Student: Which surface of the target does this nanobody cover? The target is a bacterial BppU N-terminal domain-containing protein.

Target sequence: MAFTIDKDGNITLIQGDSGELVINGLPTDKNYSVYFAIQDENRNPIGSEIELDTNNSSSVIFTITGSLTNLLTVKKDDETATYYYGIKLCNKDDFMEDTLLIGNTQIGSLNTITVYPKKVEGI

Starting binder: DVQLVESGGGLVQAGGSLRLSCAASGFTVSTASMYWGRQAPGKGREWVSGIDPSDGNTYYADSVKGRFTISRDNAKNTLYLQMNNLKPEDTALYYCARRNIFGPQSFYWGQGTQVTVSS

Here is the predicted structure of the unmutated complex.
Amino acid sequence: MAFTIDKDGNITLIQGDSGELVINGLPTDKNYSVYFAIQDENRNPIGSEIELDTNNSSSVIFTITGSLTNLLTVKKDDETATYYYGIKLCNKDDFMEDTLLIGNTQIGSLNTITVYPKKVEGI
Amino acid sequence: DVQLVESGGGLVQAGGSLRLSCAASGFTVSTASMYWGRQAPGKGREWVSGIDPSDGNTYYADSVKGRFTISRDNAKNTLYLQMNNLKPEDTALYYCARRNIFGPQSFYWGQGTQVTVSS
């Protein structure tokens, strides 16, 4: 049960696992960047945002590293923890112009990251 | 909660220098896209400079390139704008900002610090 993504874009992973998130259907008419960020259930930011230049492609691949997912802790008594991620498109030639792709908190529908704890080895 | 508090503004003669500071709380400045913007009287807010998370690539509006330098200090959790060779047209209220990835609002803004450049 490694890093997996369901049809709705919800991620399931074991803490410390790495994987890729592919974003498709991006506009190519301007110079864009795409941002990825994680929050905990209390909306506290987790780790560094990831920024990618789209390079006039309609598709980008976010590499979500083990160093980032190691920050997604699970409480001792819990089977899992829930985190949230967001994706935002930004026109690089007008930093004030952006489009929210995922993570609209006002609707209450967010893409989730369900995290299982690491296996304990050697202890 | 995200808070941004700007300081270091003031009155300066043309050709002078100022350093603006933005003290951040509720997040670490190196983990987010950070920006400086400004608003002159009777005008809309415009962007001035930006710095990317982690790798720290910097960006500048054409009007300030070569005169302004954005930077950050993780130990103090503070964003800076070094402004050199100031011109009267740089007179504005200067704002620190953090991009909001999760909501429809594009930025969290500070309250601003006034910079006035006399000729």
């Amino acid at each position: 049960m490694a890093f997996t993504i369901d049809k709705d874009g919800n991620i399931t992973l074991i803490q410390g696992d790495s994987g890729e998130l592919v974003i498709n259907g991006l506009p190519t008419d301007k110079n864009y960047s795409v941002y990825f960020a994680i929050q905990d259930e209390n909306r506290n930011p987790i780790g560094s945002e990831i920024e990618l230049d789209t390079n006039n492609s309609s598709s980008v691949i976010f590499t979500i590293t083990g160093s980032l997912t190691n920050l997604l802790t699970v409480k001792k008594d819990d089977e899992t923890a829930t985190y949230y991620y967001g994706i935002k498109l930004c026109n690089k030639d007008d930093f004030m112009e952006d489009t929210l792709l995922i993570g609209n908190t006002q609707i209450g529908s967010l893409n989730t990251i369900t995290v299982y704890p690491k296996k304990v080895e050697g202890i | 909660d995200v808070q941004l508090v700007e300081s270091g503004g003031g009155l300066v003669q043309a050709g002078g220098s100022l350093r603006l500071s933005c003290a951040a709380s509720g997040f670490t400045v190196s983990t987010a896209s950070m920006y400086w913007g400004r608003q002159a009287p009777g005008k809309g807010r415009e962007w001035v400079s930006g710095i990317d998370p982690s790798d720290g690539n910097t960006y500048y509006a054409d009007s300030v390139k070569g005169r302004f330098t954005i930077s950050r200090d993780n130990a103090k959790n503070t964003l800076y704008l070094q402004m050199n060779n100031l011109k009267p047209e740089d007179t504005a209220l200067y704002y620190c900002a953090r991009r909001n990835i999760f909501g429809p609002q594009s930025f969290y803004w500070g309250q601003g610090t006034q910079v006035t450049v006399s000729s």

Tutor: It covers strands bearing target Y35, A37, Q39, K88 and D98, and loops bearing E49, F95 and M96. Numbering is sequential along each chain, with no antibody scheme. Every structure and binding effect we discuss is computed, not measured. Each step edits the best binder so far, called the reference.

Student: Start with S to Q at position 106 in CDR3, where serine hydrogen-bonds to target D98. Tell me whether affinity improves.

Tutor: No, predicted affinity is steady, so the reference stays. Glutamine keeps that bond, rests against D98 and bonds to the backbone of target M96, but the extra contacts bring no evident gain.

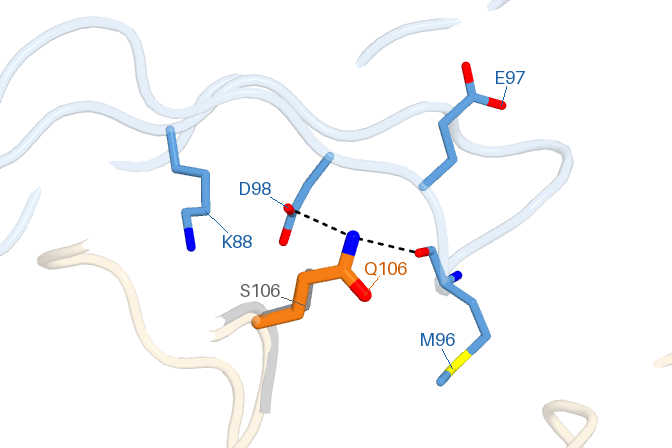
S to Q at position 106, old side chain gray and new orange, with target K88, M96 and D98 in blue. Dashes in these pictures mark polar contacts in a single prediction; the text goes by what most predictions agree on, which may be fewer bonds.

Student: Next come F to H at position 27 in CDR1 and R to W at position 98 in CDR3. F27 grazes target P45, and R98 forms a salt bridge with target E49. How would you classify the variant?

Tutor: Affinity-reducing, by prediction, with no reliable pose. Tryptophan cannot replace the salt bridge, a plausible cause, though the edits are not separated.

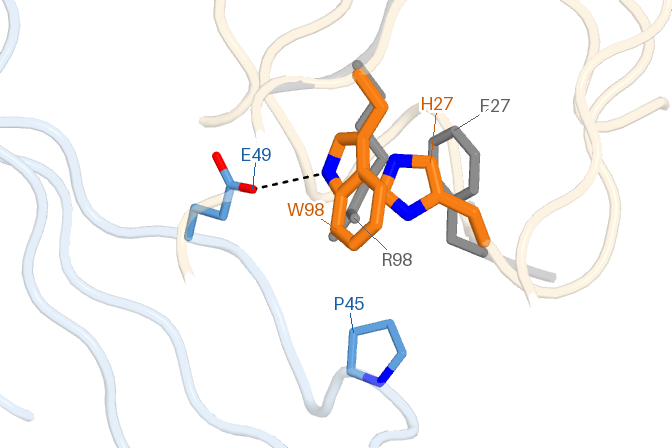
R to W at position 98 and F to H at position 27, with target P45 and E49.

Student: In CDR3, N100 bonds through its backbone to target K88, and I101 nestles against target Y35, A37, E49, G86 and K88. Do N to R at position 100 and I to V at position 101 strengthen binding?

Tutor: No, modelled binding gets weaker, and the pose is uncertain. Arginine might repel target K88, or the shorter valine might underfill its site.

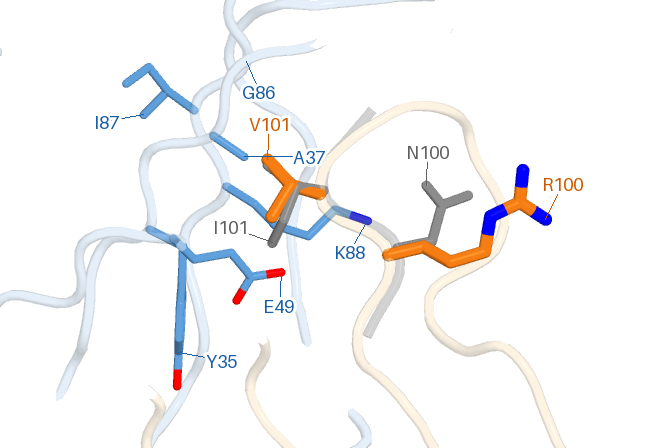
I to V at position 101 and N to R at position 100, with target Y35, A37, E49 and K88.

Student: F102 in CDR3 lies across target A37, I38, Q39, Y85 and G86. Tell me whether F to H at position 102 improves affinity.

Tutor: No, computed affinity holds steady, and the reference is unchanged. Histidine covers the same residues and hydrogen-bonds to target Q39 and the A37 and G86 backbones, while binder R98 gains contact with target P45. The new bonds may only repay the cost of burying a polar ring.

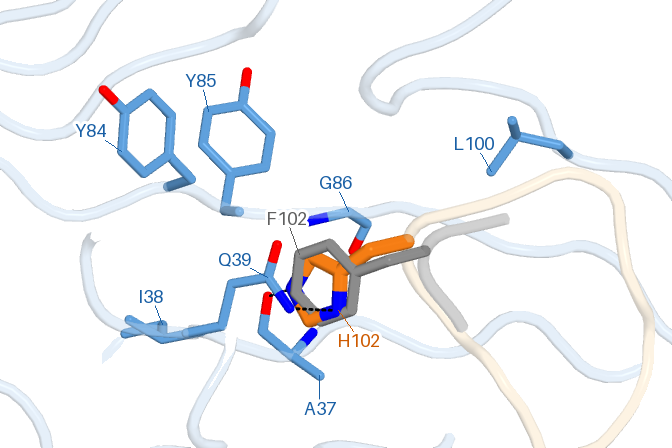
F to H at position 102, with target A37, Q39, Y85 and G86.

Student: Classify R to N at position 98 with F to Y at position 107. In this CDR3 pair, R98 bridges to target E49 and F107 touches target M96.

Tutor: Predicted to be affinity-reducing, without a dependable pose. Short, neutral asparagine gives up the charge pairing, though the tyrosine hydroxyl could also contribute.

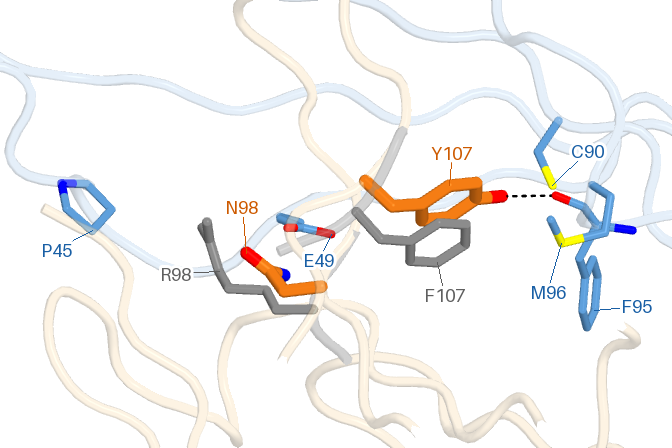
F to Y at position 107 and R to N at position 98, with target E49, F95 and M96.

Student: Do P to L at position 53 in CDR2 and F to L at position 102 strengthen binding? P53 leans on target E49, and F102 covers the strands around target A37 and Y85.

Tutor: Yes, predicted binding strengthens, and both edits enter the reference. L53 still meets E49, while L102 trades target I38 for Y84. Binder V2 and R98 gain contact with target P45, and binder A32 with E49, although binder S33 loses a hydrogen bond to E49. Leucine may fit the strands better, or removing proline may relax CDR2; neither edit can take sole credit.

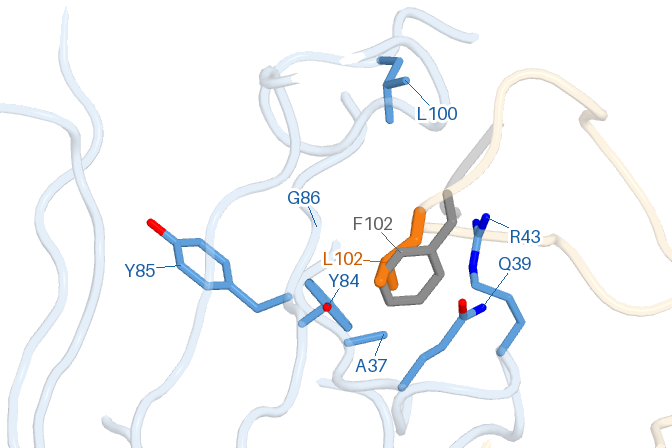
F to L at position 102, with target A37, Q39, Y84 and Y85.

Student: D52 in CDR2 sits against target E51, another negative residue. Tell me whether D to G at position 52 improves affinity.

Tutor: Yes, modelled affinity improves, making this the reference. Glycine hardly reaches E51, which binder L53 now contacts. Binder S33 meets target Y35 and regains its E49 bond, while binder S106 and F107 lose their respective contacts with target D98 and M96. Relief of charge repulsion is the likely benefit.

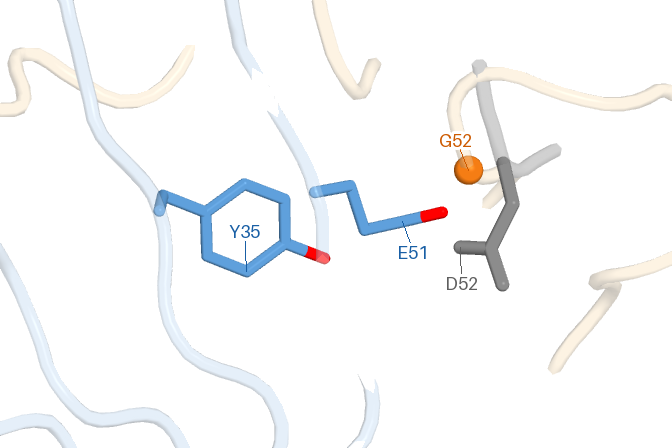
D to G at position 52, with target Y35 and E51.

Student: Classify N to Q at position 100 with F to Y at position 107. N100 now hydrogen-bonds to target Q39 as well as K88, and F107 only brushes target F95 and D98.

Tutor: Strongly affinity-reducing in the prediction, with no trustworthy pose. Glutamine's extra carbon may misplace the amide that bonds to Q39. However, Y107 also appears in an earlier losing pair, so either edit could be responsible.

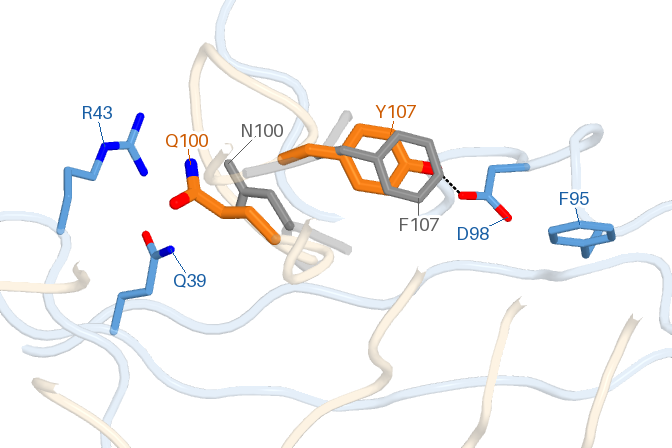
N to Q at position 100 and F to Y at position 107, with target Q39, F95 and D98.

Student: I101 sits among target Y35, A37, E49, G86, I87 and K88. Does I to D at position 101 strengthen binding?

Tutor: No, computed binding gets far weaker, and no clear pose emerges. Aspartate probably sacrifices hydrophobic packing while burying a negative charge near target E49.

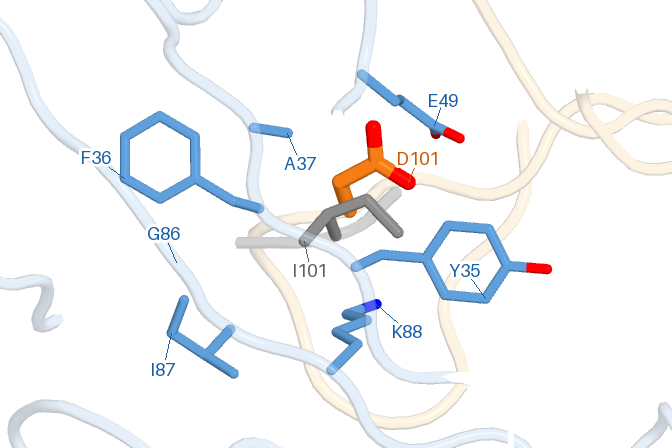
I to D at position 101, with target Y35, A37, E49 and K88.

Student: Y59 in CDR2 rests on target K92 and F95. Tell me whether Y to W at position 59 improves affinity.

Tutor: No, predicted affinity drops sharply. Tryptophan keeps F95 but loses K92, and binder S33 loses its packing on target Y35 and a bond to target E49. Binder D1 gains a backbone bond to target N44. The larger ring may shift how the binder sits.

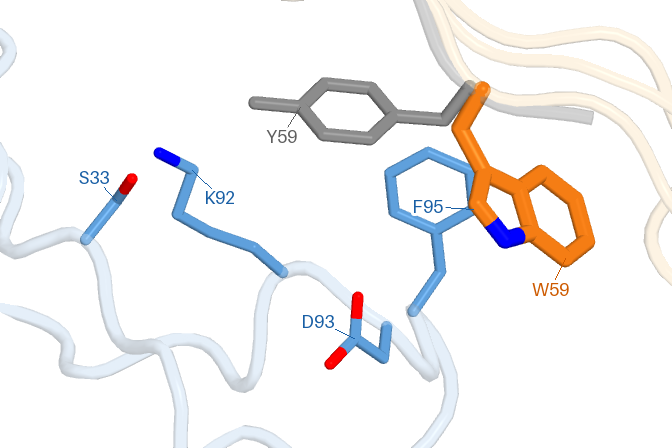
Y to W at position 59, with target K92, D93 and F95.

Student: Classify T to N at position 31 in CDR1 with R to Y at position 98. T31 touches target S48 and pairs backbones with E49; R98 touches target P45 and bridges to E49.

Tutor: Expected to be strongly affinity-reducing, with the pose unresolved. Every variant replacing R98 has fared worse, suggesting its charge matters, although each carries a second edit.

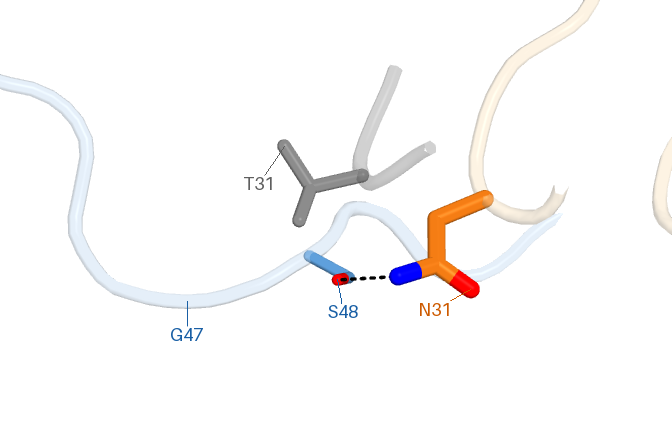
T to N at position 31, with target G47 and S48.

Student: Do G to L at position 26 in CDR1 and N to S at position 100 strengthen binding? G26 skims target P45, and N100 bonds to target Q39 and K88.

Tutor: No, modelled binding gets weaker, and the binder sits differently. L26 finds no stable partner, while S100 bonds to target E49 instead. Asparagine may help hold CDR3 in place, though losing the flexible glycine could matter too.

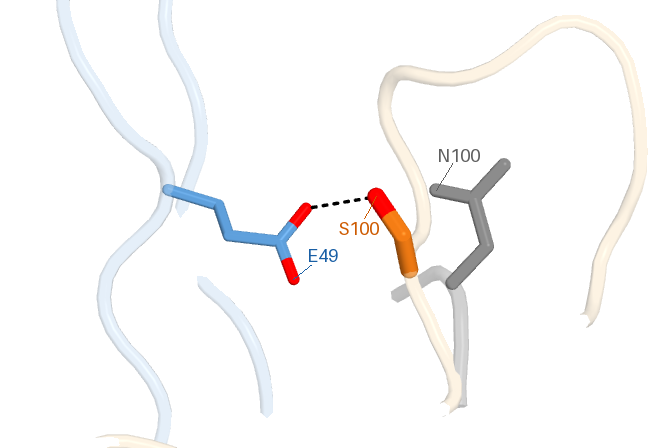
N to S at position 100, with target E49 and the old binder laid onto the new pose.

Student: A32 in CDR1 lies against target E49. Tell me whether A to V at position 32 improves affinity.

Tutor: No, computed affinity drops. Valine still touches E49, but binder R98 loses its salt bridge, N100 its bond to target Q39, and V2 its contact with target P45. Contacts regained by binder Q105, S106 and F107 do not compensate. The branched side chain may crowd E49.

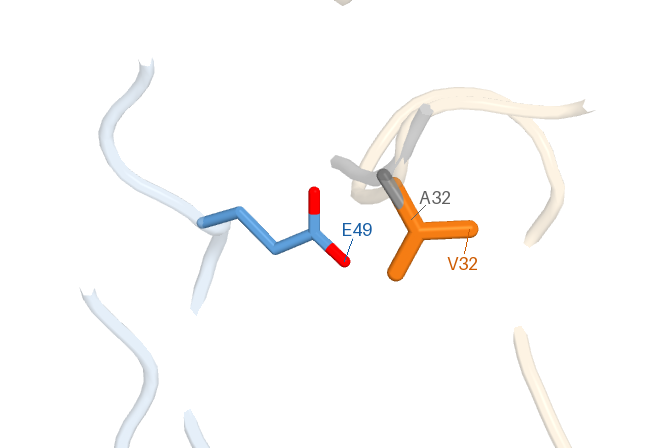
A to V at position 32, with target E49.

Student: Classify Y to I at position 35 in CDR1 with G to L at position 50 in CDR2. The binder's Y35 presses on target F95, which G50 scarcely reaches.

Tutor: Affinity-reducing, as modelled. L50 now meets F95, but I35 only grazes target F95 and M96. Binder S33 loses its contact with target Y35 and a bond to E49, while binder D1, F27 and T31 gain contacts. Leucine may be a poor substitute for aromatic packing against F95.

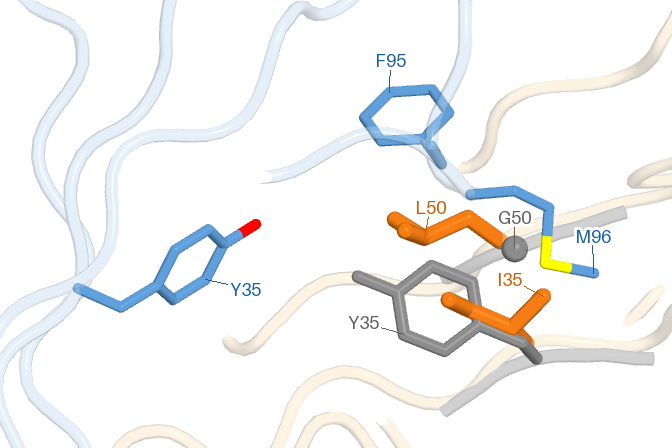
Y to I at position 35 and G to L at position 50, with target Y35, F95 and M96.

Student: Do A to D at position 32 and L to G at position 102 strengthen binding? A32 adjoins target E49, and L102 covers target A37, Q39 and Y84 through G86.

Tutor: No, predicted binding gets much weaker, with no convincing pose. Aspartate could repel E49, and glycine would leave the strand patch uncovered.

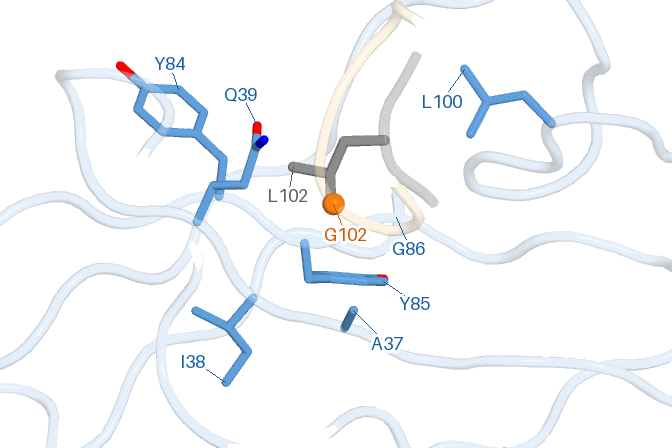
L to G at position 102, with target A37, Q39, Y84 and Y85.

Student: Tell me whether T to D at position 31 with G to A at position 103 in CDR3 improves affinity. T31 contacts target S48 and the E49 backbone, while G103's backbone bonds to target R43.

Tutor: Yes, predicted affinity improves, and both edits join the reference. D31 keeps those contacts and adds target G47, while A103's backbone bonds to target K88 instead. Binder P104 meets target L100 and binder Q105 bonds to target D98, though I101 loses target G86 and I87. Alanine may steady CDR3, but its share is not isolated.

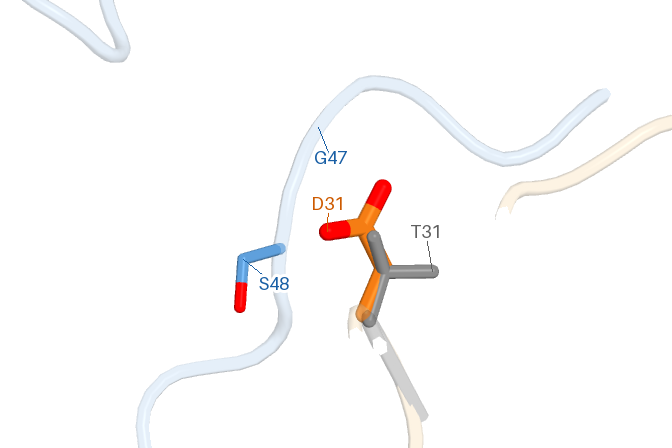
T to D at position 31, with target G47 and S48.

Student: Classify L to S at position 102 with S to Y at position 106. L102's strand patch now extends to target L110, and S106 lightly touches target K88.

Tutor: Strongly affinity-reducing by computation, with no settled pose. Small, polar serine probably cannot cover the patch, and tyrosine may add crowding.

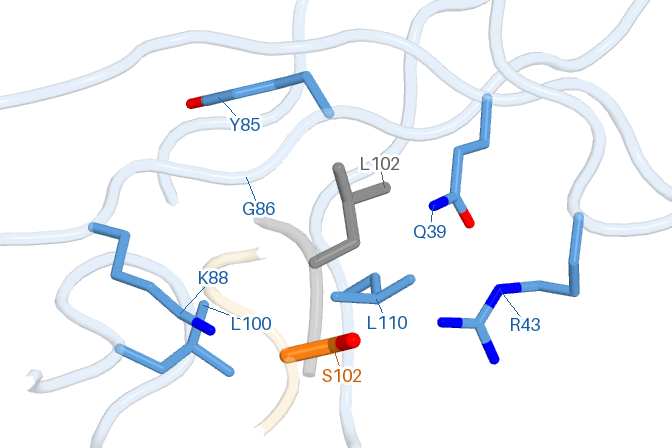
L to S at position 102, laid onto the earlier design's pose, with target Q39, Y85, G86 and L110.

Student: Which design is best overall?

Tutor: The one carrying D31, G52, L53, L102 and A103. It is predicted to bind far better than the start, with a confidently modelled interface.

Final binder: DVQLVESGGGLVQAGGSLRLSCAASGFTVSDASMYWGRQAPGKGREWVSGIGLSDGNTYYADSVKGRFTISRDNAKNTLYLQMNNLKPEDTALYYCARRNILAPQSFYWGQGTQVTVSS

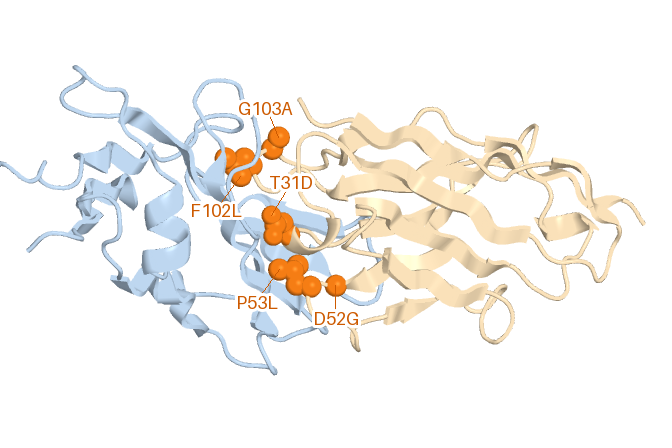
The final complex, target pale blue and binder pale orange, with side chains that differ from the start as orange spheres.

Student: What does this target want from a binder?

Tutor: The predictions favor a CDR3 that covers the strands, with hydrophobic I101 and a substantial side chain such as leucine at 102. Around them, binder R98 and R99 pair with target E49 and D98, and N100 bonds to target Q39 and K88. Binder aromatics Y35, W47 and Y59 surround target F95, while D31 pairs backbones with target E49. R99 and W47 are never edited, so their roles rest on modelled contacts alone.

The predictions also favor small, uncharged residues at binder positions 32 and 52, beside target E49 and E51. They disfavor aspartate at 52 or 101, valine at 32 and tryptophan at 59. Less certainly, since the edits come in pairs, they argue against replacing R98 or N100, or shrinking 102 to glycine or serine.